Researcher: The target is a DNA ligase from Eubacteriales, possibly just one domain of it: MLKQPERESRNVNDFFYEMEGRQIQKMNKVLAGVELTKAEERTLMWLAGWEESTVDHLLSVIEKTARIRAEKKGGYAHK

The starting minibinder is: MTKIEVLREGARILVKAAESGSNELSDEERAILVRLRDEVSSSYIAEQVALFLEHGSPPGQLMALAADVEDELADEIRNQ

Predicted structure:
């Protein structure tokens, strides 16, 4: 589970921190239950700083992939 | 350069990169950020600087990272 870094109040970047928080929340929802390595966590934290549309599109691809794998079609019946 | 000087100069370079919108660094600036990566106490900051050096980072993230470095700088000065 991704955690937003704790930051001291004297350094005010409220717009960015609010956006970063939304990105982390989106990622945690899509990646719920996924075990992440430390390197994967750091890369996702870096990704959280990109535009919301970039992250939204990437998470959409991840969800579509997971849906295809989970939908009992060829994935589990295939040998 | 002392750790305090590395933190101060590193934060300045990150802000400059954010404001210019350019990931192009002089050899001297790159060397300072390599030192920052290696000397900062926070593993989060170190890894985010490494990602910037390897791949670049968006301006908002660079400003936030610079602020994180400034926080560590303040702590370092306090603990002298």
């Amino acid at each position: 589970m991704l955690k937003q870094p704790e930051r001291e109040s004297r350094n005010v970047n409220d717009f960015f921190y609010e956006m970063e928080g939304r990105q982390i929340q989106k990622m945690n929802k899509v990646l719920a239950g996924v075990e992440l390595t430390k390197a994967e966590e750091r890369t996702l934290m870096w990704l959280a700083g990109w535009e919301e549309s970039t992250v939204d599109h990437l998470l959409s691809v991840i969800e579509k992939t997971a849906r295809i794998r989970a939908e009992k079609k060829g994935g589990y019946a295939h040998k | 350069m002392t750790k305090i000087e590395v933190l101060r100069e590193g934060a300045r370079i990150l802000v400059k990169a954010a404001e210019s919108g350019s990931n192009e660094l002089s050899d001297e600036e790159r060397a300072i950020l390599v030192r920052l990566r290696d000397e900062v106490s926070s593993s989060y900051i170190a890894e985010q600087v490494a990602l910037f050096l390897e791949h670049g980072s968006p301006p908002g993230q660079l400003m936030a990272l610079a602020a994180d470095v400034e926080d560590e700088l303040a702590d370092e000065i306090r603990n002298q």

Modeller: All structures and effects here are computed predictions, not experimental measurements.

Researcher: What does Q48M+G60E do? Binder Q48 hydrogen-bonds to the backbone of target R42 and rests against target W46, while binder G60 grazes target F16.

Modeller: It scores about level with the start, which remains the current lead. M48 keeps the W46 contact but loses the hydrogen bond. E60 lies against F16, and binder Y44 gains contact with target M45, so added packing may offset the lost bond.

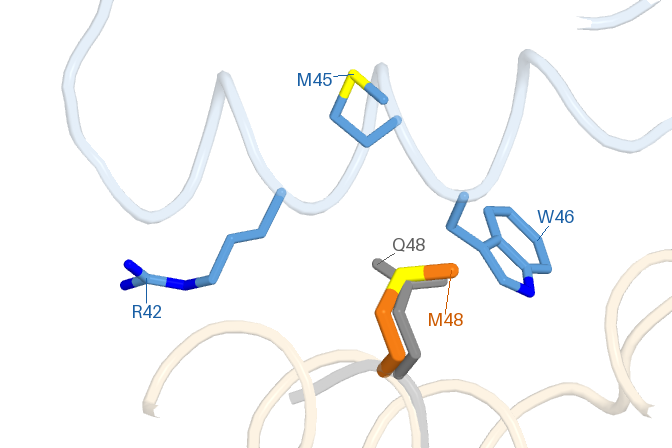
Q48M beside target R42, M45 and W46, with the old side chain gray, the new one orange and target residues blue. Dashes in these pictures mark polar contacts in a single prediction; some don't hold up in repeat predictions, and the text doesn't count them.

Researcher: And L51F+G56N? Both residues meet target W46, L51 by packing and G56 through a backbone hydrogen bond.

Modeller: This mutant scores far below the current lead, with no reliable binding pose. Phenylalanine may be too bulky beside W46, or the binder's loop may need glycine's backbone freedom.

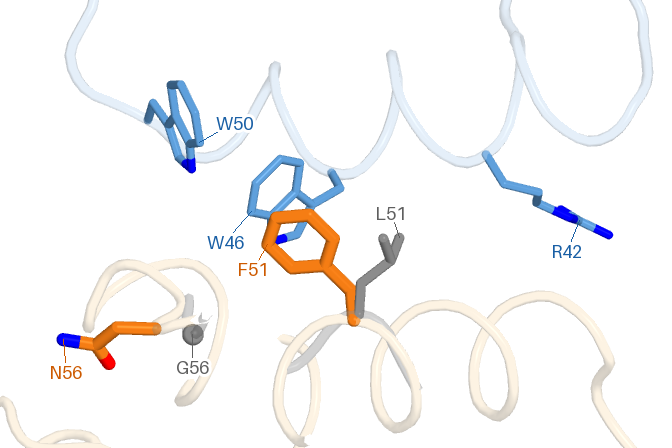
L51F+G56N overlaid on the earlier pose, with target R42, W46 and W50.

Researcher: What about D71N+A74E? D71 lies against the like-charged target E8 and hydrogen-bonds to target N11. A74 just brushes target R10.

Modeller: It is expected to reduce affinity. N71 now rests on R10 and E74 forms a salt bridge with it, but the N11 bond goes, as does binder Q61's contact with target G49. Those losses may outweigh the better charge match.

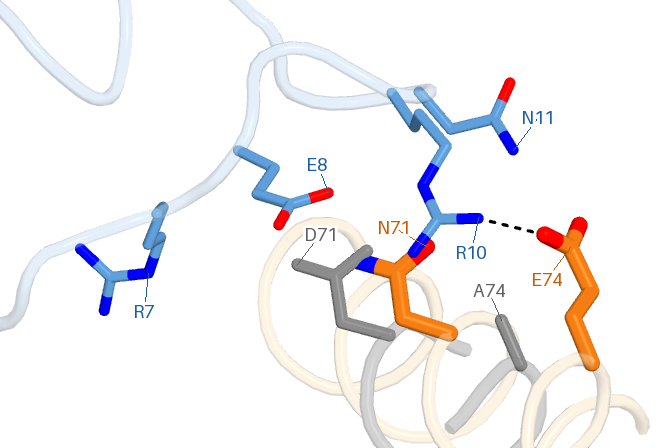
D71N+A74E with target R7, E8, R10 and N11.

Researcher: In S57E+Q61N, the original S57 hydrogen-bonds to target W46. Q61 nestles against target F16, W46 and G49 and bonds to W46's backbone. What happens?

Modeller: It scores below the current lead. E57 only skims target W46 and W50, and N61 keeps just F16, perhaps being too short to reach the backbone. The binder shifts, bringing its S43 to target E8 and its Y44 to target V12, while its E47, Q48 and P58 lose packing against target R42, W46 and G49, respectively.

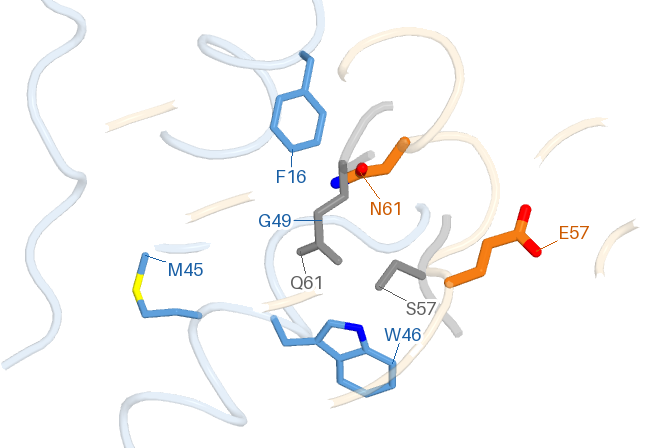
S57E+Q61N with target F16, M45, W46 and G49.

Researcher: How does D68P+D71E fare? D68 forms a salt bridge with target R7, and D71 touches target E8 and N11.

Modeller: It is expected to reduce affinity sharply, and the binder cannot be placed with confidence. Proline probably disrupts the binder's fourth helix as well as removing the salt bridge, though D71E may contribute.

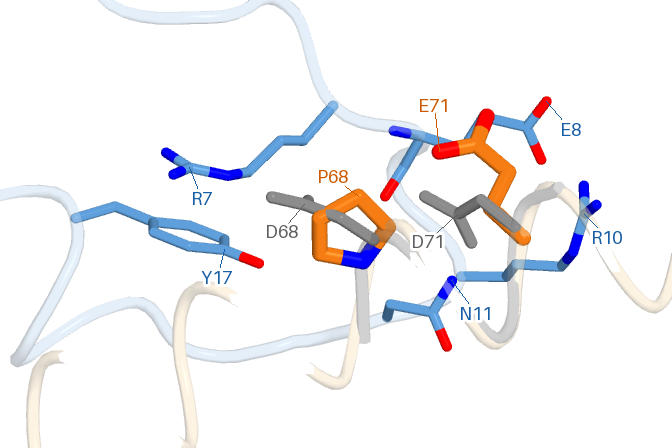
D68P+D71E overlaid on the earlier pose, with target R7, E8, R10, N11 and Y17.

Researcher: What of Q61F+A67S? Q61 bonds to the backbone of target W46, and A67, further along the same helix, leans on target N11.

Modeller: The pair scores far below the current lead and yields no dependable pose. Phenylalanine might seem a match for target F16 and W46, but its ring cannot make glutamine's hydrogen bond and may crowd the site. The effect of A67S cannot be separated out.

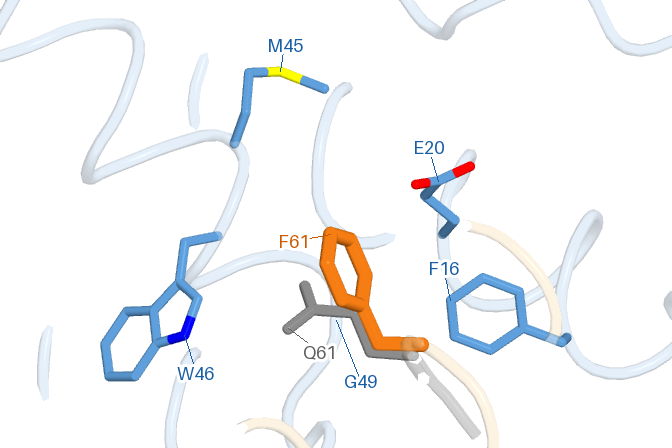
Q61F with target F16, E20, M45, W46 and G49.

Researcher: And E47Q+P58L? E47 pairs with the charge of target R42, and the loop residue P58 sits against target G49 and W50.

Modeller: This is expected to reduce affinity greatly, leaving the pose uncertain. Glutamine removes the charge and leucine removes a rigid ring that may shape the loop. Either could be responsible.

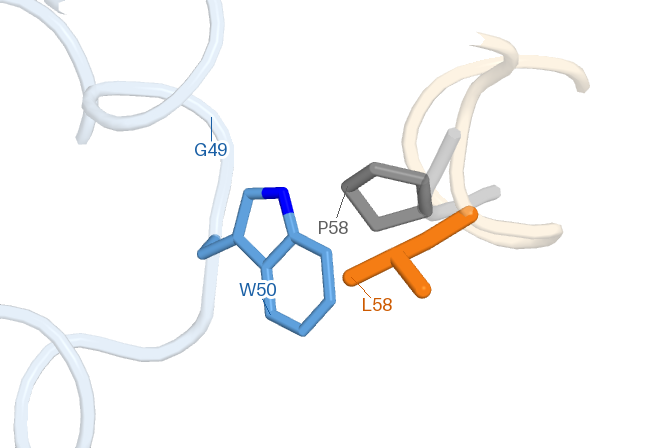
P58L with target G49 and W50.

Researcher: What happens with I45L+S57E? I45, in the binder's third helix, makes no consistent target contact, while S57 hydrogen-bonds to target W46.

Modeller: It scores far below the current lead. L45 only grazes target V12, and E57 hardly reaches W46. The binder moves, so its Y44 meets target V12, Y17 and E20, but its E47 and Q48 stop packing against target R42 and W46, and its Q61 loses the bond to W46's backbone. Both mutants containing S57E shift, suggesting that glutamate fits poorly here, although neither isolates it.

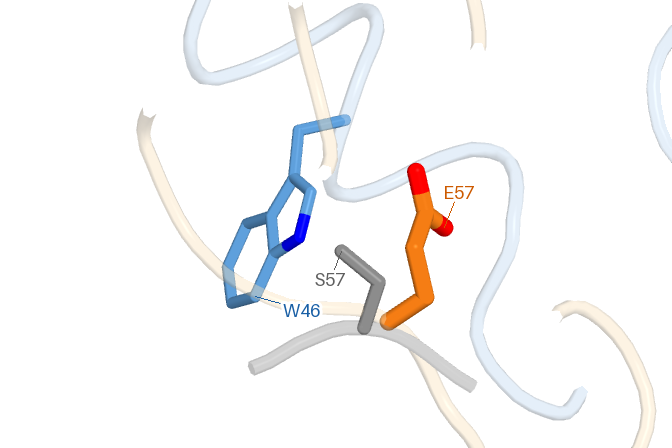
S57E beside target W46.

Researcher: How about L51M+D68L? L51 rests against target W46, and D68 lies along target R7 and pairs with its charge.

Modeller: This is expected to enhance affinity and becomes the current lead. M51 reaches target R42 and T43 as well as W46, and binder Y44 picks up target M45. L68 still lies along R7 without the salt bridge, and the bridge between binder E47 and target R42 also goes. Flexible methionine may fit the target helix well enough to outweigh those losses, but the gain belongs to the pair.

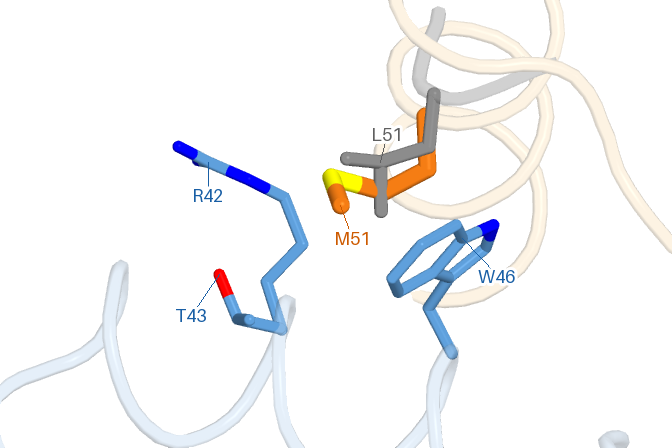
L51M with target R42, T43 and W46.

Researcher: From there, what does M51S+L68M do? M51 spans target R42, T43 and W46, and L68 touches target R7.

Modeller: It scores far below the current lead, without a trustworthy pose. Serine is probably too small and polar to cover the surface that methionine did, though L68M could also matter.

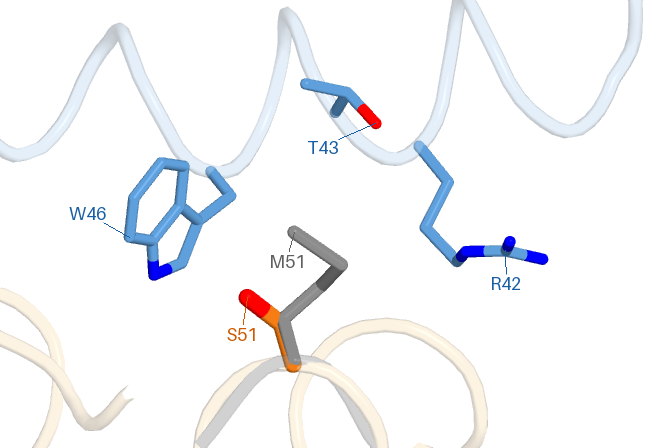
M51S overlaid on the earlier pose, with target R42, T43 and W46.

Researcher: And S43E+V69A? In the current lead, neither S43 in the third helix nor V69 in the fourth keeps a regular target contact.

Modeller: This mutant scores above the current lead and replaces it. E43 forms a salt bridge with target K38, and binder Q61 adds a hydrogen bond to the backbone of target M45. A69 has no lasting contact. The new charge pair is a plausible reason, although an indirect effect of V69A remains possible.

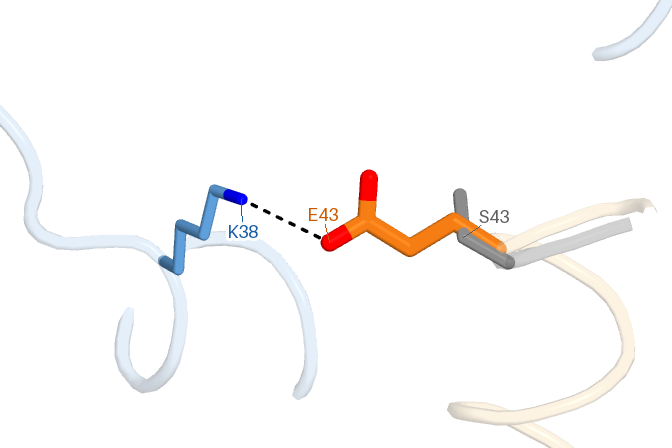
S43E beside target K38.

Researcher: What about M51T+Q61V? M51 now lies against target R42 and W46. Q61 touches target F16 and W46 and bonds to the target backbone at M45 and W46.

Modeller: It is expected to reduce affinity steeply, and no clear pose emerges. Both replacements are short and branch near the backbone, which tends to suit helices poorly. Valine also cannot supply glutamine's side-chain hydrogen bonds.

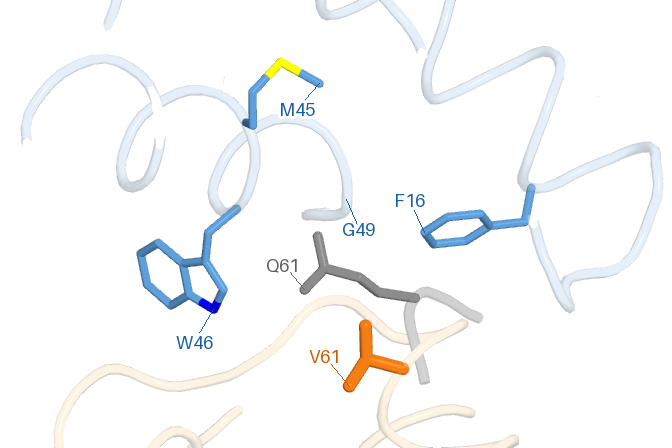
Q61V with target F16, M45, W46 and G49.

Researcher: How does E43Y+M51Q do? E43 pairs with target K38, and M51 covers target R42 and W46.

Modeller: It scores far below the current lead, with the binder's placement unresolved. Tyrosine gives up the negative charge facing K38. Glutamine is about as long as methionine but polar, so it may sit less well against the tryptophan.

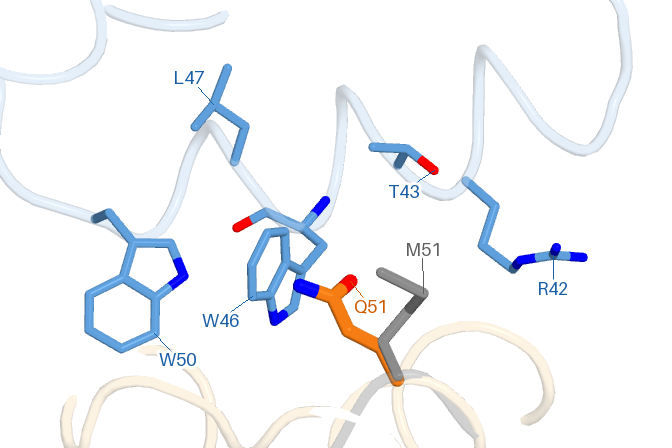
M51Q overlaid on the earlier pose, with target R42, T43, W46, L47 and W50.

Researcher: And E70Y+R78F, in the fourth helix? E70 brushes target R10, and R78 has no persistent contact.

Modeller: These mutations are expected to reduce affinity. Neither aromatic ring settles on the target. Binder Y44 gains a hydrogen bond to target E20, while binder Q61 loses its bond to the backbone of target M45. The contacts do not clearly explain the drop.

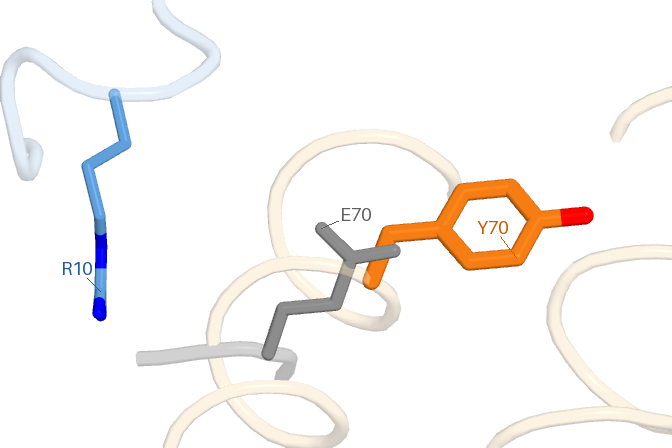
E70Y beside target R10.

Researcher: What comes of Y44L+P58D? Y44 rests on target P5 and M45, and P58 on target G49 and W50.

Modeller: The mutant scores far below the current lead and has no convincing pose. Leucine lacks tyrosine's reach and flat ring, while aspartate would loosen the loop and put a charge beside W50. Either or both may be costly.

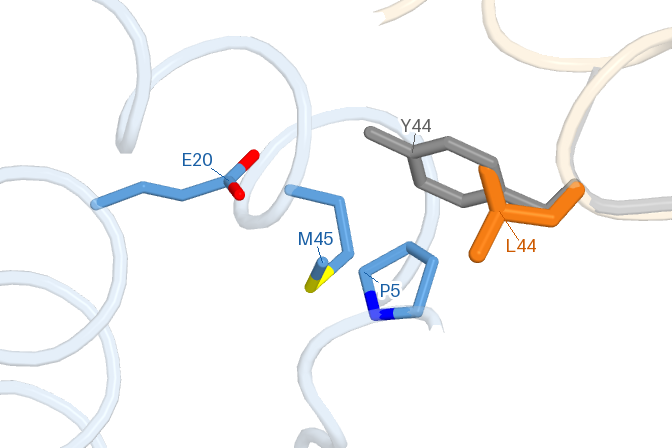
Y44L overlaid on the earlier pose, with target P5, E20 and M45.

Researcher: And G60L+Q61F? G60 skims target F16, and Q61 fits against target F16 and W46 while bonding to the target's backbone.

Modeller: This is expected to reduce affinity by a wide margin, and the pose is unreliable. It is the same result as with the earlier mutant containing Q61F, which supports a need for glutamine's hydrogen bonds. Leucine next door may add crowding.

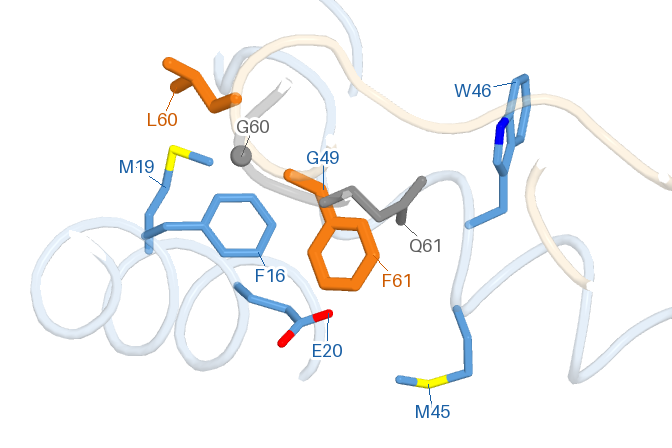
G60L+Q61F with target F16, M19, E20, M45, W46 and G49.

Researcher: What does G56V+P58V do in the loop? The backbone of G56 bonds to target W46, and P58 meets target G49 and W50.

Modeller: It scores far below the current lead, with no well-defined pose. Glycine allows backbone angles that valine resists, and proline fixes a bend, so the loop probably loses the shape that matches these tryptophans.

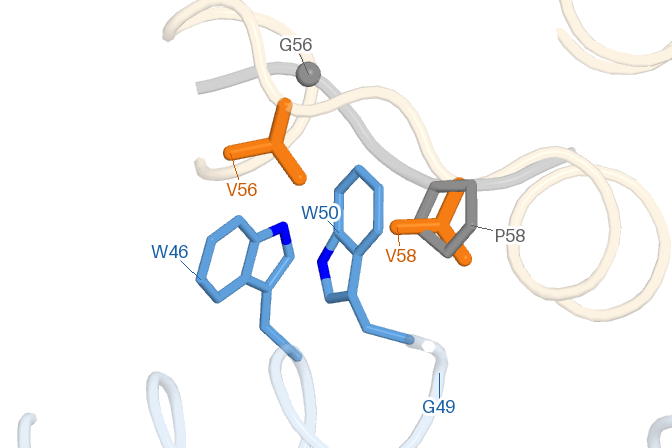
G56V+P58V overlaid on the earlier pose, with target W46, G49 and W50.

Researcher: How about Y44D+M51F? Y44 contacts target P5 and M45, and M51 contacts target R42 and W46.

Modeller: The pair is expected to reduce affinity severely, and where the binder sits is uncertain. Aspartate removes the aromatic surface and may be repelled by target E20. Phenylalanine at binder position 51 again accompanies a large drop, perhaps through its rigid bulk, but again it comes with another mutation.

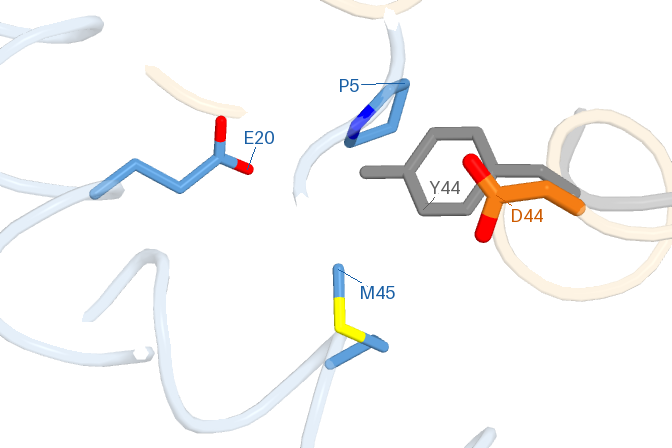
Y44D overlaid on the earlier pose, with target P5, E20 and M45.

Researcher: And E47D+L68D? E47 lies against target R42, while L68 now only grazes target P5, E6 and R7.

Modeller: This is expected to enhance affinity and becomes the current lead. D47 keeps the contact with R42, and D68 restores the original salt bridge with R7. That suggests aspartate suits position 68 better than leucine and that the earlier gain came from L51M, though neither mutant isolates these effects.

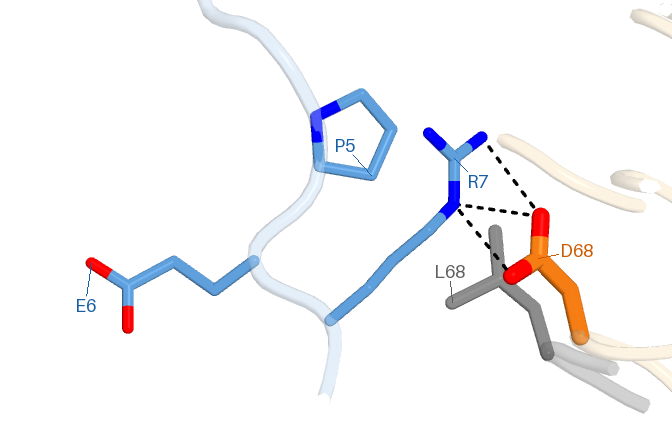
L68D with target P5, E6 and R7.

Researcher: Which design is best overall?

Modeller: That last mutant, which scores far above the start and has a confidently predicted interface. It carries S43E+E47D+L51M+V69A, with position 68 back to aspartate: MTKIEVLREGARILVKAAESGSNELSDEERAILVRLRDEVSSEYIADQVAMFLEHGSPPGQLMALAADAEDELADEIRNQ

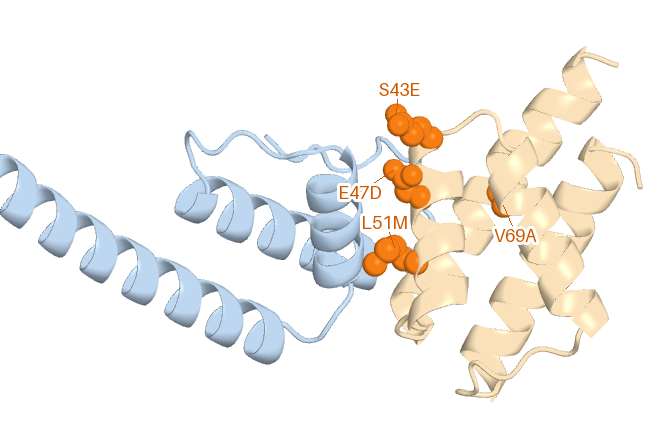
The final complex, with the target pale blue, the binder pale orange and side chains that differ from the start as orange spheres.

Researcher: What does this target want from a binder?

Modeller: The predictions favor a close fit around target W46. On the binder, that means flexible, hydrophobic M51 alongside H55, with glutamines at 48 and 61 that both pack against the target helix and hydrogen-bond to its backbone. Q48 appears replaceable by methionine, whereas every mutant lacking Q61 scores lower. In the binder's loop, they favor G56 bonding to W46, a small S57, and P58 against target G49 and W50. Aromatic binder Y44 covers target P5 and M45 and hydrogen-bonds to target R7 and E20.

Around that core, they favor acidic side chains facing the target's basic ones: binder E43 with target K38, D47 against R42, D68 with R7, and E70 and D71 with R10.

They disfavor small, polar or aromatic residues at binder position 51, losing the ring at 44, glutamate at 57, replacing the loop's glycine or proline, and proline at 68 within the helix. Since the mutations come in pairs, each of these single-position preferences is an inference.